# A minibinder against a DUF2384 domain protein

The starting design is a helical minibinder of 93 residues that lays its third and fourth helices against a DUF2384 domain-containing protein from Pseudomonadaceae. All structures here are computed, and every verdict on binding comes from those models rather than from experiment.

Target: MARESALDFHPTSFEALMEAIRAVNRVMFSPERYVKVFSMDQQTFAQRAHVHRNTVRNAPESDKVQGYIRDTIRVVRAVADMGTDIDKAIYWFKNEPLQTFGYKTAEEIVSDGKTDKLLEYLQSWEAGAQG

Starting design: NEVVLNATPEEAAEIIFEEIVELLQLTPEERAELRRLWERDRALVEATIRRHAARTGGRIILEAAVPNVIDELILNDEDFFEFVLRVLERLRQ

Predicted structure:
């Protein structure tokens, strides 16, 4: 066996998420693994990160590629910390329209460069939503 | 758990340096280049460690799984994240 299977692309814990997308030997985060975990193709990833598709293949260490993945992880972790499994937090990230942000999803808000504002909103929401 | 309590920023910096070497599986030449960047930007590295300690109650916490500490630094500290990106870009050459 040269490598582990791709079973890790459906993580349910934060540690499993980090394991699934952490790059081996070259970069902090792997966009190739990210798109599998977040169910998108590389062209969509490039659009979200505001890079050309060739940048994703040839310079995955670029600030925009790494920063987009980092910001995604920061948001997903913040949602999961409210008591939600990582897989449900990823689903929310991709699908839940947020009225406060013009019914954009968290994925769109991160792509718009408004990650810090979204995190502030989640912190205020957590204070009111504690069980 | 291998929490390093009362470690100085200098001691913590060396532990983190060695864990980055292991995480990225650096060759000896790449390790030497990381060392040069580390020493050039020593003040940034030590400030990162101080900010981390402030977030964790004033202690320098190095968990048994040091990659988790590196993940925390990268996720929570913009200056350190950008430093690591510069390292990765330099090592690509």
């Amino acid at each position: 066996m040269a490598r582990e299977s791709a079973l890790d692309f459906h993580p349910t814990s934060f540690e499993a998420l980090m394991e699934a997308i952490r790059a081996v030997n070259r970069v902090m985060f792997s966009p190739e693994r990210y798109v599998k975990v977040f169910s998108m193709d590389q062209q969509t990833f490039a659009q979200r990160a505001h890079v050309h598709r060739n940048t994703v293949r040839n310079a995955p260490e670029s600030d925009k590629v790494q920063g987009y993945i980092r910001d995604t992880i920061r948001v997903v972790r913040a949602v999961a910390d409210m008591g939600t499994d990582i897989d449900k937090a990823i689903y929310w990230f991709k699908n839940e329209p947020l009225q406060t942000f013009g019914y954009k999803t968290a994925e769109e808000i991160v792509s718009d460069g408004k990650t810090d504002k979204l995190l502030e909103y989640l912190q205020s929401w957590e204070a009111g939503a504690q069980g | 758990n291998e929490v390093v309590l009362n470690a100085t920023p200098e001691e913590a910096a060396e532990i983190i340096f060695e864990e980055i070497v292991e995480l990225l599986q650096l060759t000896p030449e790449e390790r030497a280049e990381l060392r040069r960047l580390w020493e050039r930007d020593r003040a940034l590295v030590e400030a990162t460690i101080r900010r981390h300690a402030a977030r964790t109650g004033g202690r320098i916490i190095l968990e048994a799984a040091v990659p988790n500490v590196i993940d925390e630094l990268i996720l929570n500290d913009e200056d350190f994240f950008e430093f690591v990106l510069r390292v990765l870009e330099r090592l690509r050459q």

The binder's Ile74, Leu75, Phe81, Val84, Leu85 and Leu88 rest on the target, while its Asp71, Glu72, Glu78 and Arg92 form salt bridges. Each mutant is made from and compared with the reference, the best design so far.

## The faces of helices 3 and 4

The binder's Asn76 grazes target Arg70, and its Leu85 lies against target Met28, Asp63 and Gln66. Is any binding penalty predicted for Asn76 to Gln with Leu85 to His?

Yes, there is a predicted penalty. Gln76 remains marginal, while His85 hydrogen-bonds to target Asp63 and the Glu61 backbone. Binder positions 74, 84 and 85 all lose touch with target Met28, and the new polar bonds may not repay that loss.

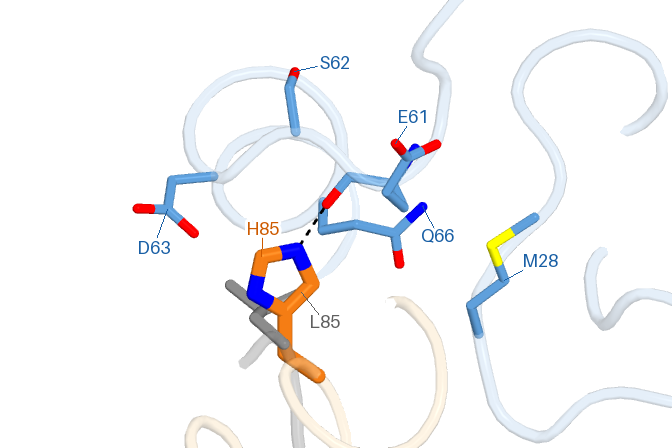
Leu85 to His near target Met28, Glu61 and Asp63, with the old side chain gray, the new one orange and target residues blue. These views use one predicted model apiece and draw its polar contacts as dashes; only those that persist from model to model count as bonds in the text.

The binder's Leu75 nestles against target Phe14, Met18 and Ile73, and its backbone hydrogen-bonds to target Arg70. Would you expect Leu75 to Arg to destabilise the complex?

Yes, the complex is predicted to be greatly destabilised, and the model finds no reliable placement for the binder. A charged side chain probably cannot be buried in this greasy patch.

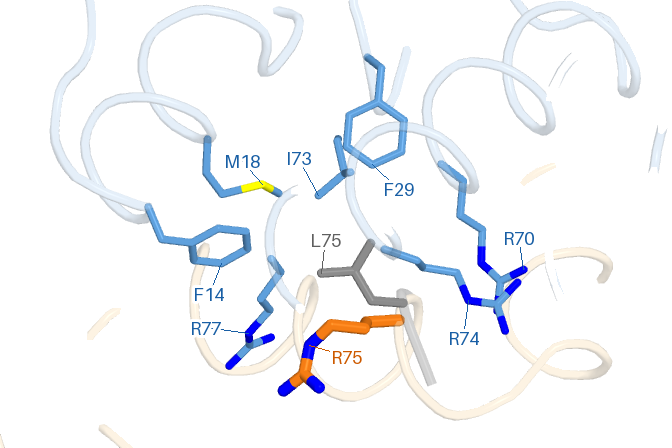
Leu75 to Arg, laid onto the reference pose, among target Phe14, Met18, Ile73 and Arg77.

The binder's Asp71 touches target Met18 and forms a salt bridge with target Arg22. Does Asp71 to Trp make a weaker binder in the model?

It is predicted to be stronger, in fact, and becomes the reference. Trp71 gives up the salt bridge but covers target Met18 and Phe29, nonpolar partners that plausibly suit its broad ring. The binder's Leu24 and Arg92 also gain hydrogen bonds with target Arg26.

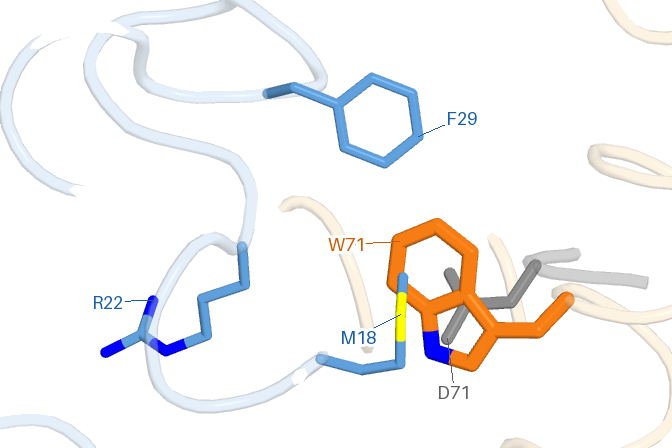
Asp71 to Trp beside target Met18, Arg22 and Phe29.

## Helix 4 and the target's charged residues

The binder's Asp41 has no consistent target contact, and its Leu88 leans on target Arg26 and Met28. After Asp41 to Asn and Leu88 to Arg, does predicted binding go down?

No, it goes up sharply, and both substitutions are carried forward. Arg88 still touches target Met28 and adds a salt bridge to target Glu61, while Asn41 stays out of the interface. The pose shifts, bringing the binder's Leu24 onto target Val27 and its Arg55 onto target Glu15. The new charge pair is a plausible cause, but neither substitution is tested alone.

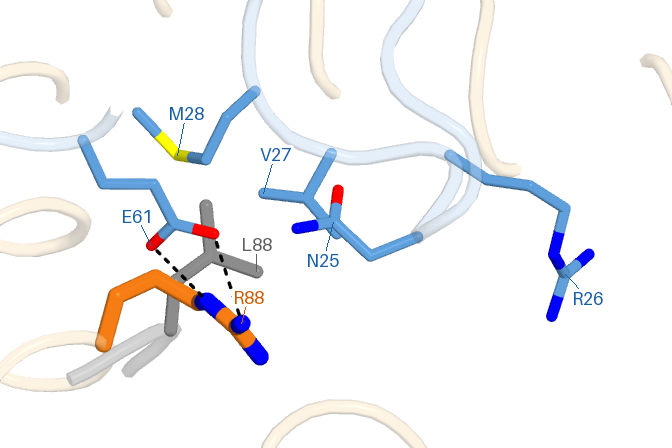
Leu88 to Arg near target Arg26, Met28 and Glu61.

The binder's Asp77, in a loop, skims target Arg70, and its Phe81 lies across target Gln66, Gly67 and Arg70. If only mutants with improved predicted binding are worth making, does Asp77 to Asn with Phe81 to Arg qualify?

It does not, as predicted binding falls steeply. Asn77 remains peripheral. Arg81 forms a salt bridge with target Asp63 but brings its positive charge close to target Arg70. That repulsion and the loss of the flat ring may outweigh the bridge.

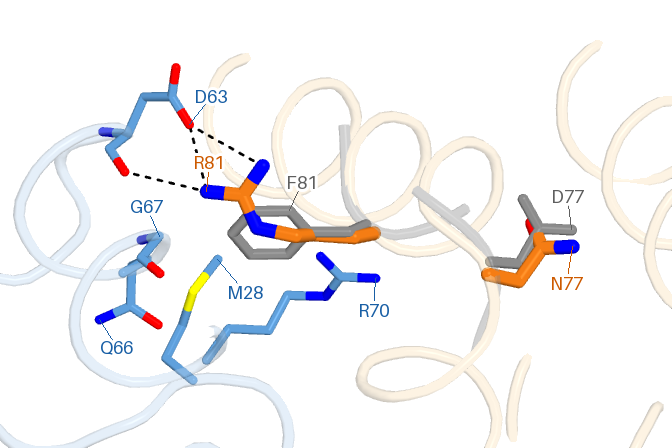
Phe81 to Arg and Asp77 to Asn, with target Asp63, Gln66, Gly67 and Arg70.

## Around the target's Val27 loop

The binder's Ile70 rests on target Val27. How does Ile70 to Thr fare against the reference?

It fares far worse in the prediction. The shorter, more polar threonine hardly reaches the valine, and the binder's Trp71 loses a hydrogen bond to that residue's backbone. Nonpolar bulk here seems to help hold the target loop.

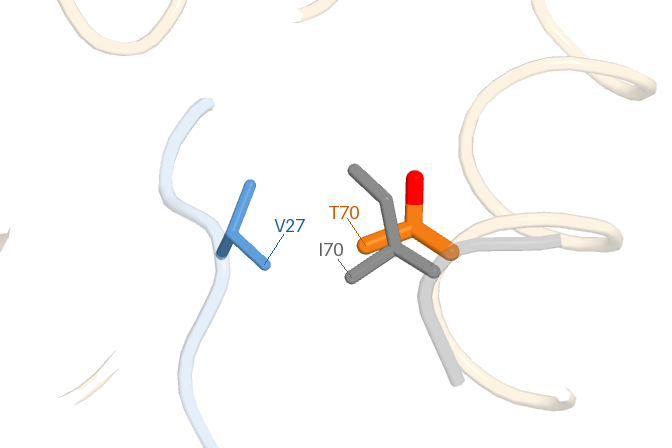
Ile70 to Thr next to target Val27.

The binder's Leu23, on helix 1, also meets target Val27. Does the model show any penalty for Leu23 to Tyr?

Yes, a large one. Tyr23 still touches the valine, but the binder's Leu24 no longer does, and its Trp71 again loses the backbone hydrogen bond. The bigger ring may disturb the fit of its neighbours.

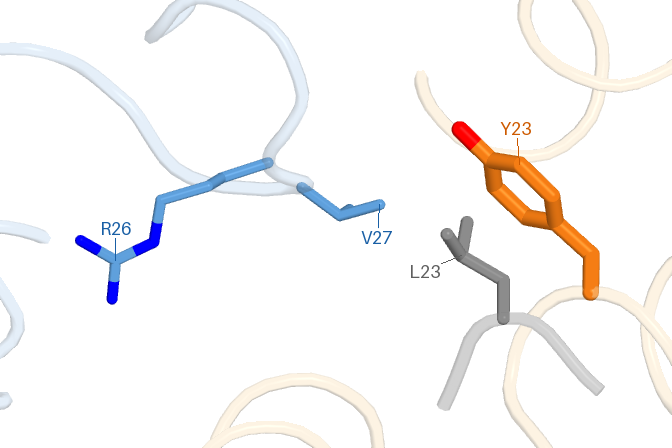
Leu23 to Tyr beside target Arg26 and Val27.

The binder's Ile74 contacts target Phe29 and Arg70, and its Leu85 contacts target Asp63 and Gln66. Are Ile74 to Gln and Leu85 to Tyr together expected to destabilise the complex?

Yes, the complex is likely destabilised. Gln74 hydrogen-bonds to the backbone of target Val27 but leaves Phe29, and Tyr85 trades target Gln66 for Ser62. The binder's Val84 also parts from target Met28. Lost nonpolar contact may be the cost, though either substitution could be responsible.

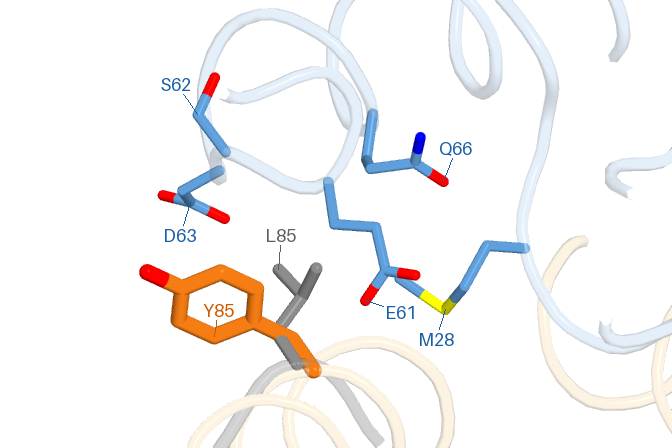
Leu85 to Tyr near target Ser62, Asp63 and Gln66.

## The target's Phe14 patch and nearby arginines

The binder's Glu72 forms a salt bridge with target Arg77, whereas its Glu78 now only brushes target Arg70. Is the binder predicted to be weaker with Glu72 to Ala and Glu78 to Ala?

Yes, much weaker, with no dependable binding arrangement. Two negative charges disappear from an arginine-rich surface. Glu72 is the likelier loss because of its salt bridge, but the pair cannot be separated.

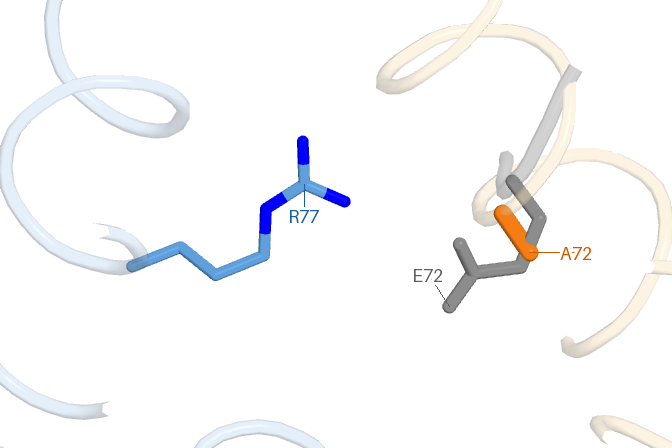
Glu72 to Ala opposite target Arg77.

In this reference, the binder's Leu75 sits against target Phe14 and Ile73, and its Asp77 just reaches target Arg70. With Leu75 to Tyr and Asp77 to Glu, does predicted binding drop?

Yes, it drops a long way. Tyr75 keeps both partners and adds target Arg77, while Glu77 stays marginal. The binder's Trp71 and Val84 shift their contacts along the target loop. Tyrosine may be too bulky for the patch, although the contacts alone do not explain so large a fall.

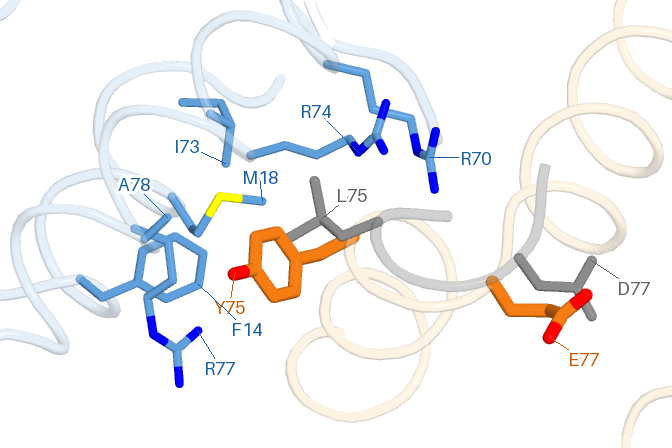
Leu75 to Tyr and Asp77 to Glu, with target Phe14, Arg70, Ile73 and Arg77.

The binder's Glu78 lightly touches target Arg70, and its Phe81 covers target Gln66, Gly67 and Arg70. Would Glu78 to Tyr with Phe81 to Ile make a shortlist of predicted improvements?

No, predicted binding is far lower and the binder's position becomes uncertain. A branched isoleucine may not lie over the target's glycine as a flat ring does, and losing the acid could also matter.

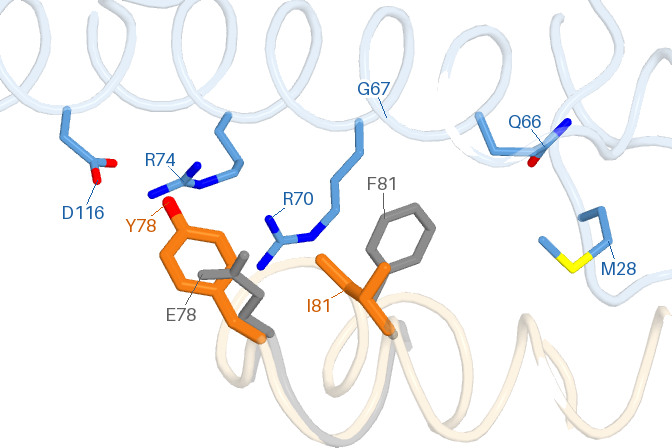
Phe81 to Ile and Glu78 to Tyr, laid onto the reference pose, near target Gln66, Gly67 and Arg70.

How does Leu75 to Lys, replacing the binder's leucine against target Phe14 and Ile73, compare with the reference?

It is predicted to fare much worse, and the model cannot place it with confidence. Like arginine, lysine would bring a positive charge into a nonpolar patch ringed by target arginines.

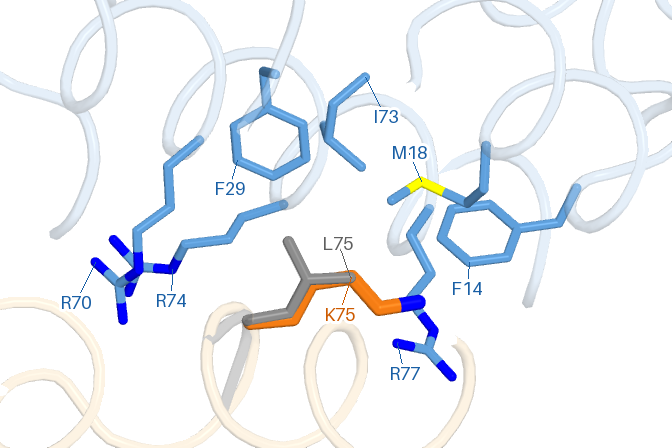
Leu75 to Lys, laid onto the reference pose, among target Phe14, Ile73, Arg74 and Arg77.

The binder's Glu72 pairs with target Arg77, and its Ile74 touches target Phe29 and Arg70. Do Glu72 to Arg and Ile74 to Lys carry a predicted binding penalty?

Yes, a heavy one, and no trustworthy pose emerges. Both substitutions would put positive charge near target arginines, one removing a salt bridge and the other a hydrophobic contact. Either could be enough.

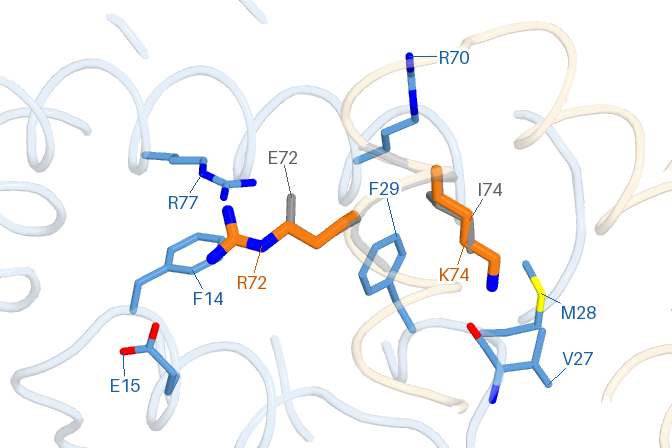
Ile74 to Lys and Glu72 to Arg, laid onto the reference pose, with target Phe29, Arg70 and Arg77.

The binder's Arg55 forms a salt bridge with target Glu15, and its Leu75 meets target Phe14 and Ile73. Should we expect a less stable complex from Arg55 to His with Leu75 to Glu?

Yes, it is predicted to be far less stable, with the binder's placement unresolved. The patch probably rejects buried charge of either sign, although histidine at 55 would also be a poor partner for the target's glutamate.

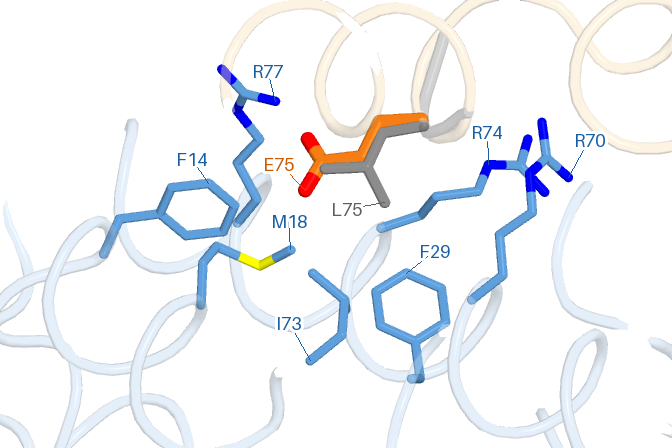
Leu75 to Glu, laid onto the reference pose, among target Phe14, Met18, Ile73 and Arg77.

## The target's Arg22, Arg26 and Gly67

The binder's Pro67 grazes target Arg26. Its Trp71 now touches target Met18 and Arg22 and hydrogen-bonds to the Val27 backbone. Do Pro67 to Glu and Trp71 to Asp weaken predicted binding?

No, they strengthen it, and this mutant becomes the reference. Glu67 forms salt bridges with target Arg3, Arg22 and Arg26, despite lying near target Glu19. Asp71, the starting residue, recovers its bridge to target Arg22. The two acids plausibly complement this arginine cluster. Since tryptophan outdid aspartate in the earlier setting, the gain need not come from position 71.

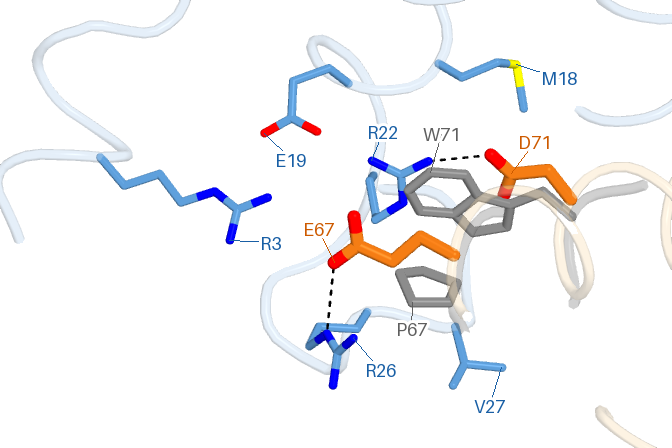
Trp71 to Asp and Pro67 to Glu, with target Arg3, Met18, Arg22 and Arg26.

The binder's Phe81 still spans target Gln66, Gly67 and Arg70. Does Phe81 to Trp earn a place among mutants with better predicted binding?

It does not, because predicted binding goes down greatly. Trp81 reaches target Phe29 but leaves Gly67, and the binder's Leu85 loses target Gln66. This single substitution suggests that an aromatic ring is not enough unless its size and shape also fit.

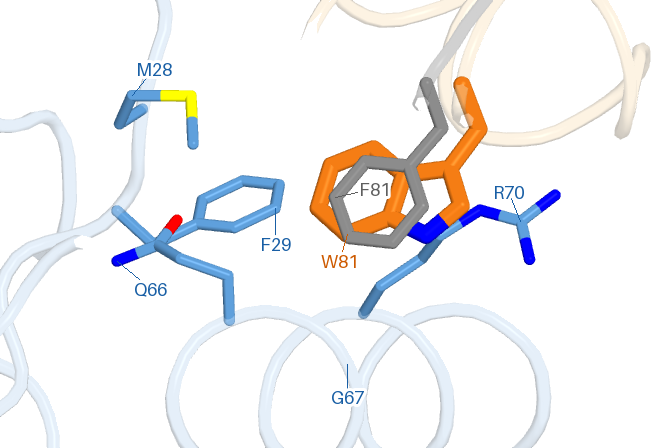
Phe81 to Trp near target Phe29, Gln66, Gly67 and Arg70.

## What the target wants

The best design carries Asp41 to Asn, Pro67 to Glu and Leu88 to Arg. It has a confidently modelled interface and is predicted to bind far better than the start.

Final design: NEVVLNATPEEAAEIIFEEIVELLQLTPEERAELRRLWERNRALVEATIRRHAARTGGRIILEAAVENVIDELILNDEDFFEFVLRVRERLRQ

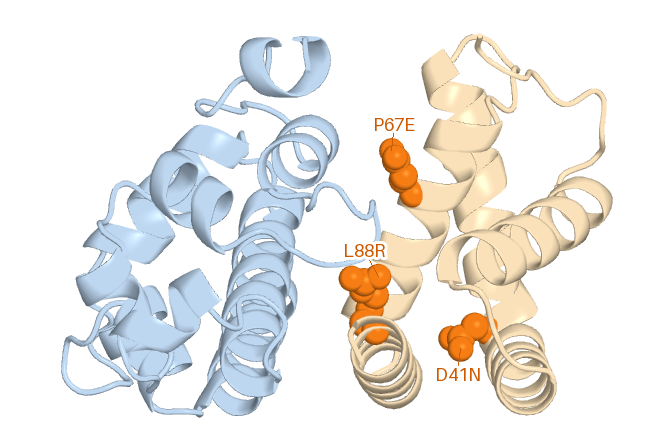
The final complex, with the target pale blue, the binder pale orange and side chains that differ from the start as orange spheres.

The predictions favor a closely fitted nonpolar centre. The binder needs Leu75 against target Phe14 and Ile73, Phe81 over target Gly67, and Ile70 and Leu23 against target Val27. Single substitutions support each of these. Keeping the binder's Ile74 and Leu85 also looks sensible, on weaker evidence from paired substitutions.

Around that centre, the predictions favor complementary charges. Binder acids at 63, 67, 71 and 72 meet target Arg3, Arg22, Arg26 and Arg77, while binder arginines at 55, 88 and 92 meet target Glu15 and Glu61. Position 71 can also take tryptophan, depending on its surroundings.

They argue against charge at binder position 75, larger rings at 23 or 81, a small polar residue at 70, and added positive charge beside target Arg70 or Arg77. In these models, a new hydrogen bond or salt bridge is no guarantee of a gain when it displaces a well-fitted nonpolar contact.